# Shaping a minibinder for steroid Delta-isomerase

The target is steroid Delta-isomerase from Pseudomonas putida, an enzyme that shifts a double bond within steroids. The site considered here is made of strands, loops and a little helix, and mixes aromatic and aliphatic side chains with polar and charged ones.

Target sequence: MNLPTAQEVQGLMARYIELVDVGDIEAIVQMYADDATVEDPFGQPPIHGREQIAAFYRQGLGGGKVRACLTGPVRASHNGCGAMPFRVEMVWNGQPCALDVIDVMRFDEHGRIQTMQAYWSEVNLSVREPQ

Starting binder, 94 residues: NNNIDEENASPLEKAQAKVIIKALVRLLAKSEHKEVKKTAKKIKKILKGPVSAKKYLRMIKVAMKYGGKSPFDLLDRSPEKQLKALKIMLKIAQ

Predicted complex (target, then binder):
Amino acid sequence: MNLPTAQEVQGLMARYIELVDVGDIEAIVQMYADDATVEDPFGQPPIHGREQIAAFYRQGLGGGKVRACLTGPVRASHNGCGAMPFRVEMVWNGQPCALDVIDVMRFDEHGRIQTMQAYWSEVNLSVREPQ
Amino acid sequence: NNNIDEENASPLEKAQAKVIIKALVRLLAKSEHKEVKKTAKKIKKILKGPVSAKKYLRMIKVAMKYGGKSPFDLLDRSPEKQLKALKIMLKIAQ
Repeated sequence: MNLPTAQEVQGLMARYIELVDVGDIEAIVQMYADDATVEDPFGQPPIHGREQIAAFYRQGLGGGKVRACLTGPVRASHNGCGAMPFRVEMVWNGQPCALDVIDVMRFDEHGRIQTMQAYWSEVNLSVREPQ
Repeated sequence: NNNIDEENASPLEKAQAKVIIKALVRLLAKSEHKEVKKTAKKIKKILKGPVSAKKYLRMIKVAMKYGGKSPFDLLDRSPEKQLKALKIMLKIAQ
């Protein structure tokens, strides 16, 4: 695949969320370039390369209690970048909770994720609270 | 839990610890118990400023020691246990 079109970016980013939802770590890692970087959450030091990325997703998804879905359309540029809103439901330290996240991705000329930045913090975390 | 390695925590563990502690303290600051509310509010104020990831991880360990399998289990404990945990967390934050 060459540098993805805007429509292809939409499809790739939607596929990424589907893979997170099912917890297919090997398939997620294969979406990344060999020397890709991940900043998750954005503002933390980046992790680098497929080995560190695999470890990151194993830690985050390996417990098997993560669900993810898009909460709006993927926004895609004409230069191989996109941004998407989604919600992750997971268990942190024994507590069910949810995060509202925006991922920003830049793809390379082979259609692989070169950079990923996940925007979230404590203000995006939902835990069990009285209605 | 109590086997958390504060010195070698991953970037994800550091981010999670900060998020969890800020959420927990915010919830305890709404307590009807006067001393629990007061102590949690003191911590909440300190956490508006810079606090190291190591301190957040130590506070997770304390919350689980008095709460259970989750730091948020502390919310279901007696005010006496909550206050014991919060006083230690306050010392860590300072």

On the target, the site includes P41, Q59, a stretch from M90 to L99, and a C-terminal stretch from W120 to P130. Below, residues belong to the binder unless identified as the target's. None of these binders has been made or assayed, so all structures and outcomes are computed.

## The periphery and the patch around target W92

Is R26->K/K38->E/R77->K likely to hurt the interaction with the target? No, it is predicted to help greatly, and this mutant becomes the best design so far.

The starting binder cannot be placed reliably on the target, whereas the mutant can. Yet K26 in helix 1, E38 in helix 2 and K77 in a loop make no lasting contact with the target. The contacts do not explain the gain, and neither the charge reversal nor the two conservative swaps can be singled out.

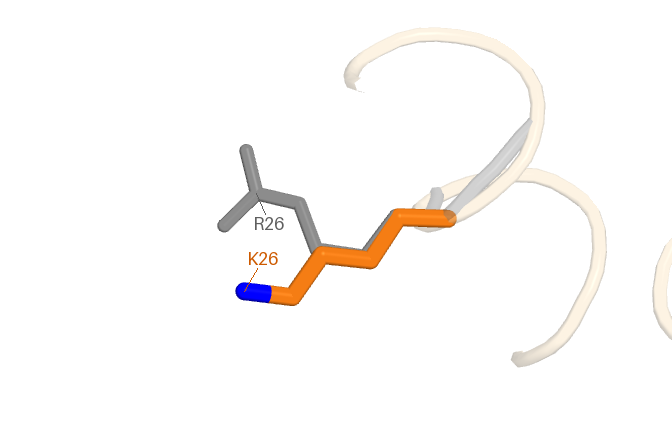
R26->K is shown with the old binder laid onto the new pose, the old side chain gray and the new one orange; target residues, blue in close-ups, are too distant to appear. Here and below, any dashes link polar atoms that lie close in one sampled model; the discussion ignores those that don't recur across predictions.

Does Q16->L/I60->M improve binding to the target? Yes, predicted binding improves slightly, and both mutations are carried forward.

In helix 1, Q16 lies against target W92 and L125, and leucine keeps both while adding target C97. In helix 3, M60 retains isoleucine's contact with target W92 and also reaches target N93. Replacing a polar amide with hydrocarbon plausibly suits the nonpolar surroundings of position 16, though either mutation could be responsible.

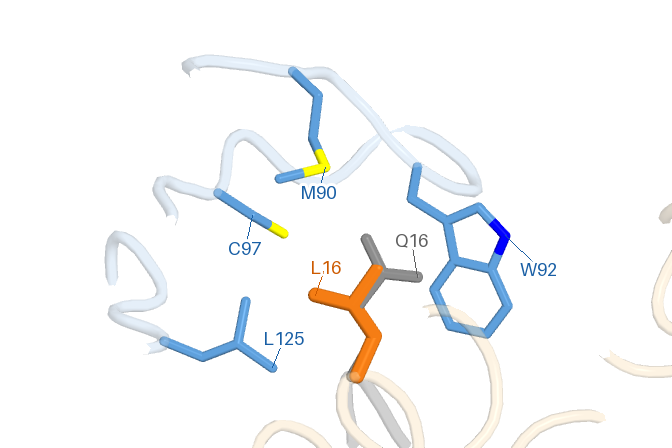
Q16->L is shown with target M90, W92, C97 and L125.

Which word fits the binding of the E13->H/K45->N/K69->D/S70->A mutant: stronger or weaker? Slightly weaker, by prediction, so the mutant is set aside.

H13 in helix 1 rests on target W92 as glutamate does, and adds a hydrogen bond to it. Position 45 stays off the interface, loop residue 69 still grazes target N93 and G94, and A70 still meets target G94. Elsewhere, P71 gains target Q95 and F72 gains target E129, while I4 loses target N93 and A23 loses target E129. An added hydrogen bond does not guarantee a better design.

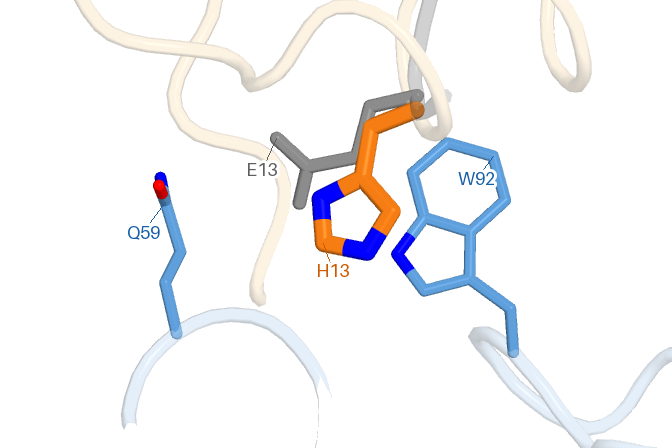
E13->H is shown with target Q59 and W92.

Could you say whether K22->R/V36->I/G67->S/S70->G is likely to hurt the interaction? No, it is expected to help slightly, making this the best design so far.

Positions 22, 36 and 67, in helices 1, 2 and 3, have no stable target contact before or after. Loop residue 70 gives up its packing against target G94 and only brushes target N93, while neighboring P71 settles against target Q95. Glycine's flexibility may ease the entry into helix 4, but its effect is not isolated.

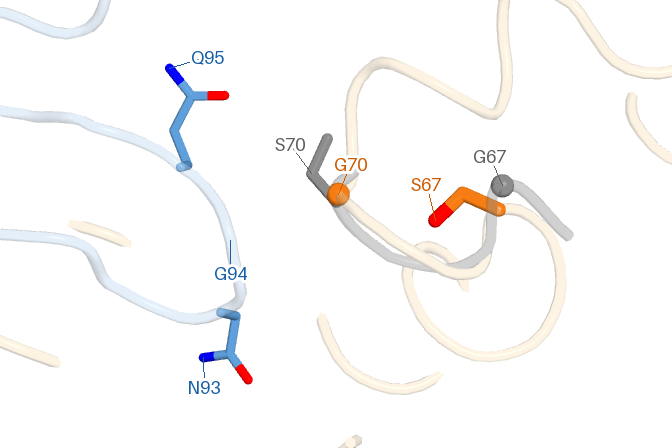
S70->G/G67->S is shown with target N93, G94 and Q95.

Does N3->E/I4->F/E13->H improve binding? No, it makes predicted binding worse, and none of it is kept.

In the N-terminal loop, position 3 goes from having no steady partner to hydrogen bonding with target W92 and N93. F4 keeps isoleucine's contact with target N93 and adds target W92, which residue 13 still touches. A9 and M60 also gain contacts, but A15, V19 and I20 lose target E122, L125 and Q95, respectively. Gains near the N-terminus may come at the expense of how helix 1 sits.

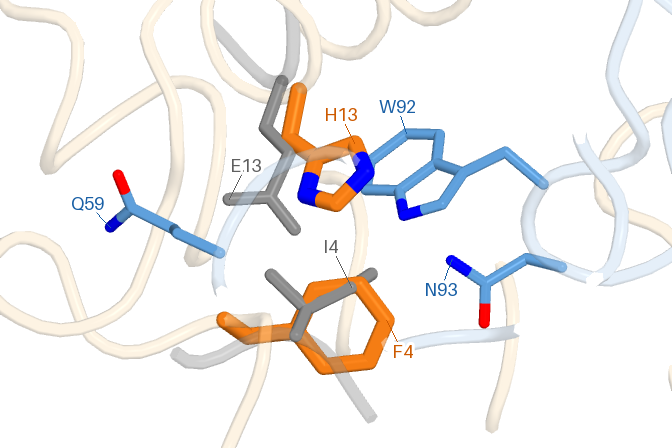
I4->F/E13->H is shown with target Q59, W92 and N93.

## The contact faces of helices 1, 3 and 4

Pick the word for binding by I4->S/E13->I/A15->I/F72->G: stronger or weaker? Far weaker, according to the prediction, and the best design so far stands.

Beforehand, I4 touches target N93, E13 touches target W92, A15 fits against target W120 and E122, and F72 in helix 4 spans target Q95, V127 and P130. Afterward, no reliable binding arrangement emerges. Losing the ring at 72 and crowding position 15 are both plausible causes, and the other mutations may contribute.

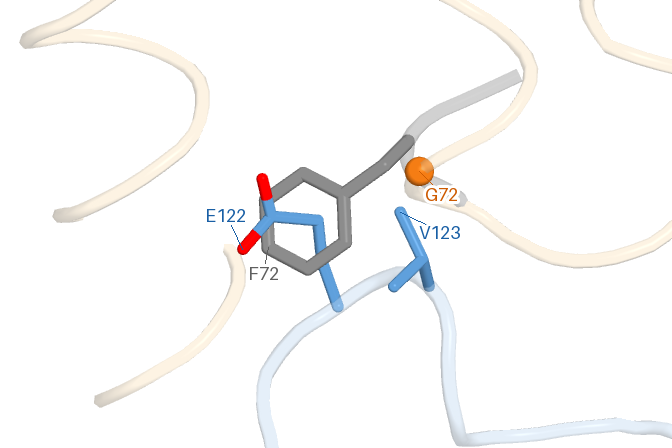
F72->G is shown with the old binder laid onto the new pose, alongside target E122 and V123.

Is S10->T/L16->I/K77->E likely to hurt the interaction? Yes, modelled binding weakens, so these mutations are dropped.

Loop residue 10 goes from skimming target Q59 to resting against it, and position 77 remains out of contact. I16 meets the same target residues as leucine: W92, C97 and L125. Although F72 gains target E129, I4, A15 and A17 lose target N93, W120 and W92, respectively. Isoleucine branches closer to the backbone and favors helices less than leucine, so it may unsettle its neighbors.

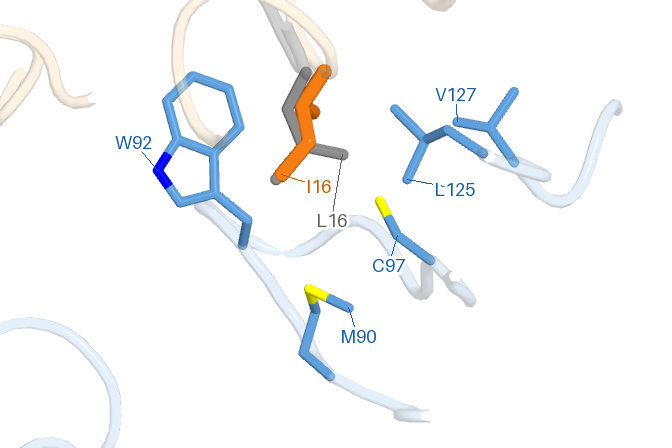
L16->I is shown with target M90, W92, C97, L125 and V127.

Does N2->S/N8->L/A17->Y/F72->Y improve binding to the target? No, computed binding is far worse, and the mutant is discarded.

Loop positions 2 and 8 lose their faint contacts with target N93 and Q59. Y17 still meets target W92, but with much more bulk than alanine. Y72 keeps target Q95 and P130 while trading target V127 for E129, and I4, E13 and A15 lose packing. The added hydroxyl may suit the nonpolar patch poorly, or Y17 may displace helix 1.

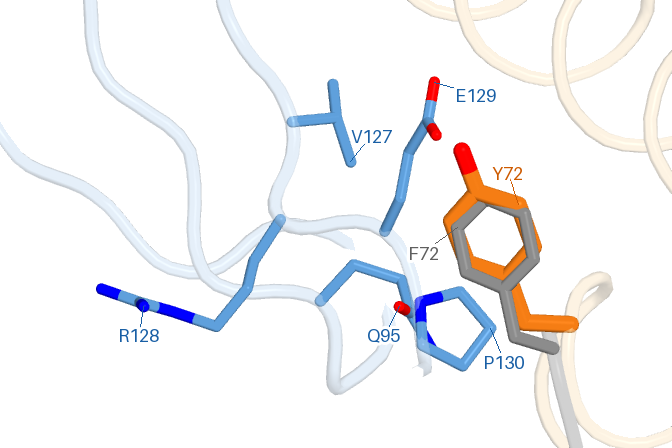
F72->Y is shown with target Q95, V127, R128, E129 and P130.

Is the L57->Y/M60->F mutant's binding stronger or weaker? It is predicted to be weaker, so L57 and M60 stay.

Both helix 3 positions still touch target W92, F60 adds target N93, and N2 gains a hydrogen bond and packing with target W92. Meanwhile, I4 shifts from target N93 to Q59, A15 loses target W120, and A17 loses target W92. The rigid rings may crowd a space that aliphatic side chains fill more comfortably.

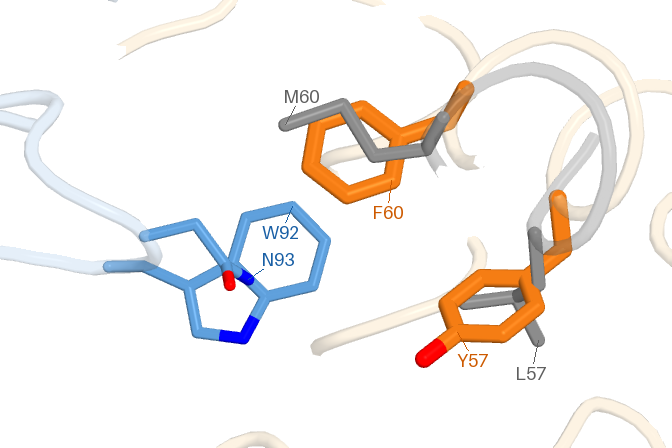
L57->Y/M60->F is shown with target W92 and N93.

## The target's C-terminal stretch and its neighbors

Would N1->F/A15->L/K69->H/F72->N be likely to hurt the interaction? Yes, the predicted loss is large, and nothing is carried forward.

Position 1 stays free, and position 69 still grazes target N93 and G94. L15 keeps target E122 but exchanges target W120 for L125. N72 hydrogen bonds to target Q95 but lacks phenylalanine's packing against target V127 and P130. Despite gains at N2 and L12, K18 loses its salt bridge to target E122, and V19 and I20 lose nonpolar contacts. A small polar group is probably a poor substitute for the ring, though L15 may share the blame.

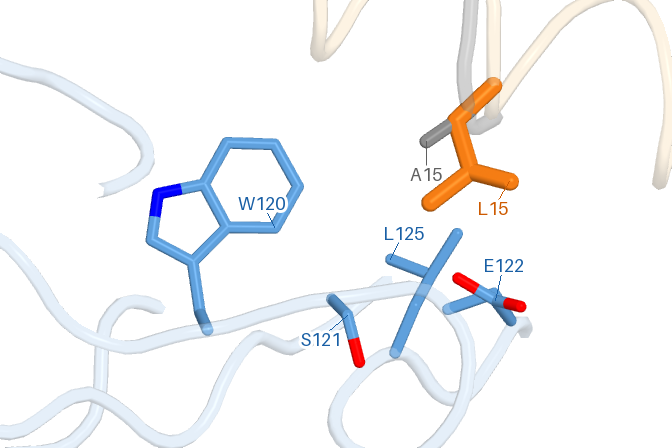
A15->L is shown with target W120, S121, E122 and L125.

Does N1->Q/N3->Y/P11->I/A15->W improve binding? No, modelled binding gets worse, leaving the best design so far unchanged.

Q1 and Y3 pick up only glancing contacts, and I11 in helix 1 meets target P41 as proline does. W15 keeps target W120 and E122 and adds target P41 and S121. L12 gains target L125, but I4 and P71 lose target N93 and Q95. Tryptophan's bulk may tilt the binder, or proline may matter for starting the helix.

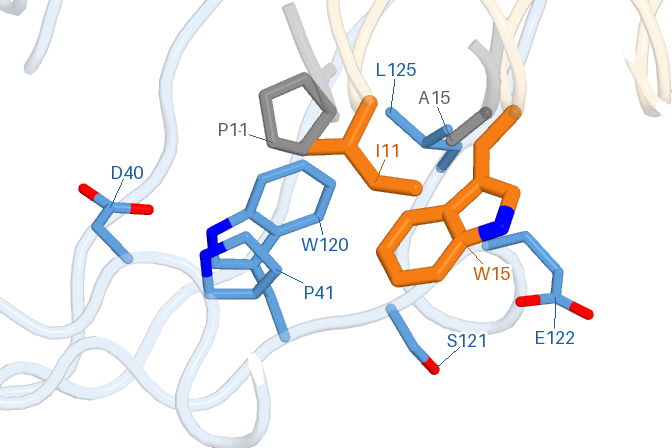
P11->I/A15->W is shown with target D40, P41, W120, S121, E122 and L125.

Stronger or weaker: which describes binding by S10->T/L16->I/M60->V/K69->D? Weaker is the prediction, and the mutant is not kept.

T10 again moves against target Q59, while I16, V60 and D69 retain their predecessors' partners. F72 gains target E129, but A17 loses target W92 and P71 loses target Q95. Both mutants carrying S10->T/L16->I fare worse and lose that A17 contact, which casts suspicion on the pair without separating its members.

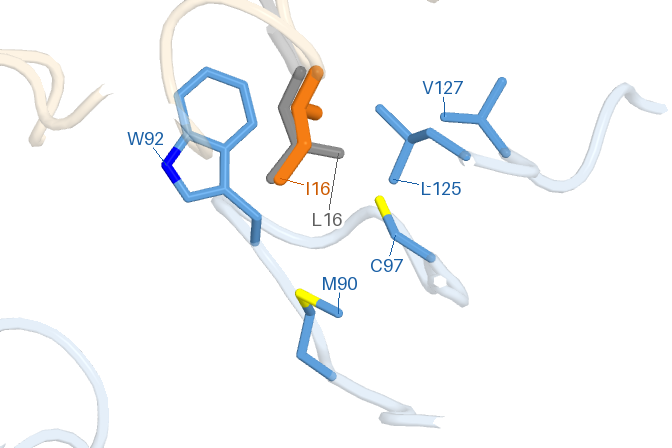
L16->I is shown among target M90, W92, C97, L125 and V127.

Could you say whether N3->Y/K18->R is likely to hurt the interaction? No, predicted binding stays about the same, and the best design so far is retained.

Y3 only brushes target N93. R18 in helix 1 preserves lysine's salt bridge with target E122, suggesting that either positive side chain serves. R22 also pairs with target E122 and L12 gains target L125, perhaps offsetting packing lost at A15, V19 and L75.

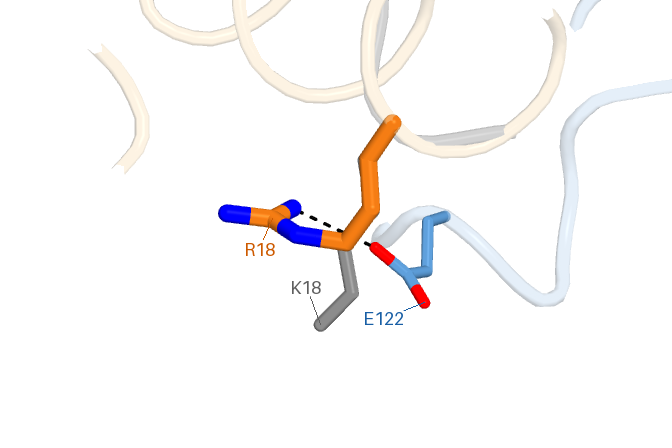
K18->R is shown with target E122.

Does H33->N/R58->K/G70->S/F72->L improve binding to the target? No, it is predicted to make binding far worse, and it is set aside.

Positions 33 and 58 remain off the interface. Residue 70 goes from grazing target N93 to lying against target G94 and Q95. L72 holds target Q95 and V127 but misses target P130. D73 gains a salt bridge to target R128 and V19 reaches target E122, while I4, L12 and A17 lose packing. Since earlier designs accommodate S70, the lost ring is the likelier cause, though it is not tested alone.

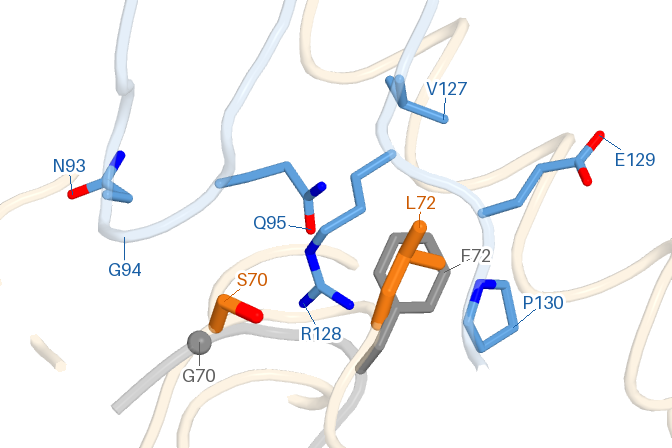
G70->S/F72->L is shown with target N93, G94, Q95, V127, R128, E129 and P130.

## The whole interface

The best design overall is the fourth mutant, which differs from the start by Q16->L/K22->R/R26->K/V36->I/K38->E/I60->M/G67->S/S70->G/R77->K. Its predicted binding is far better than the starting binder's, and its interface is modelled with confidence.

Final sequence: NNNIDEENASPLEKALAKVIIRALVKLLAKSEHKEIKETAKKIKKILKGPVSAKKYLRMMKVAMKYSGKGPFDLLDKSPEKQLKALKIMLKIAQ

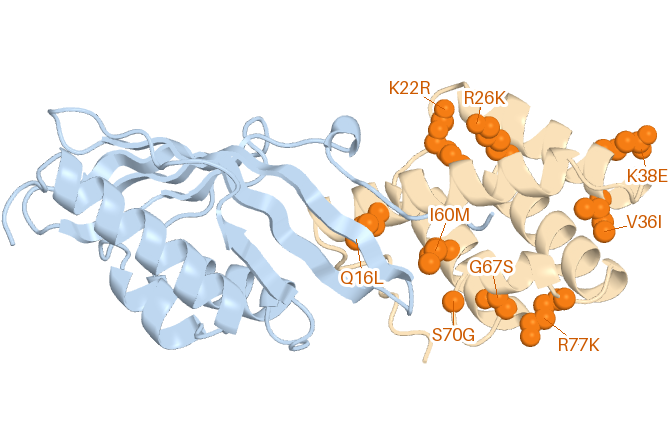
The final complex is shown with the target pale blue, the binder pale orange, and side chains that differ from the start as orange spheres.

The predictions favor a largely nonpolar face on helix 1. L12 covers target M90 and W120, L16 meets target W92, C97 and L125, and V19 and I20 reach target V127. Target W92 is also surrounded by E13, A17, I20, L57 and M60. At the edges, the favored design has a positive residue at 18 facing target E122, and phenylalanine at 72 across target Q95, V127 and P130.

The cautions all come from combined mutations. Every mutant replacing F72 fares far worse, and every one enlarging A15 or A17 loses ground, as do those with a substitution at 13, isoleucine at 16, or rings at both 57 and 60. The predictions therefore favor keeping 15 and 17 small, leucine at 16, aliphatic side chains at 57 and 60, and the phenyl ring at 72, and avoiding added bulk that costs helix 1 its existing contacts.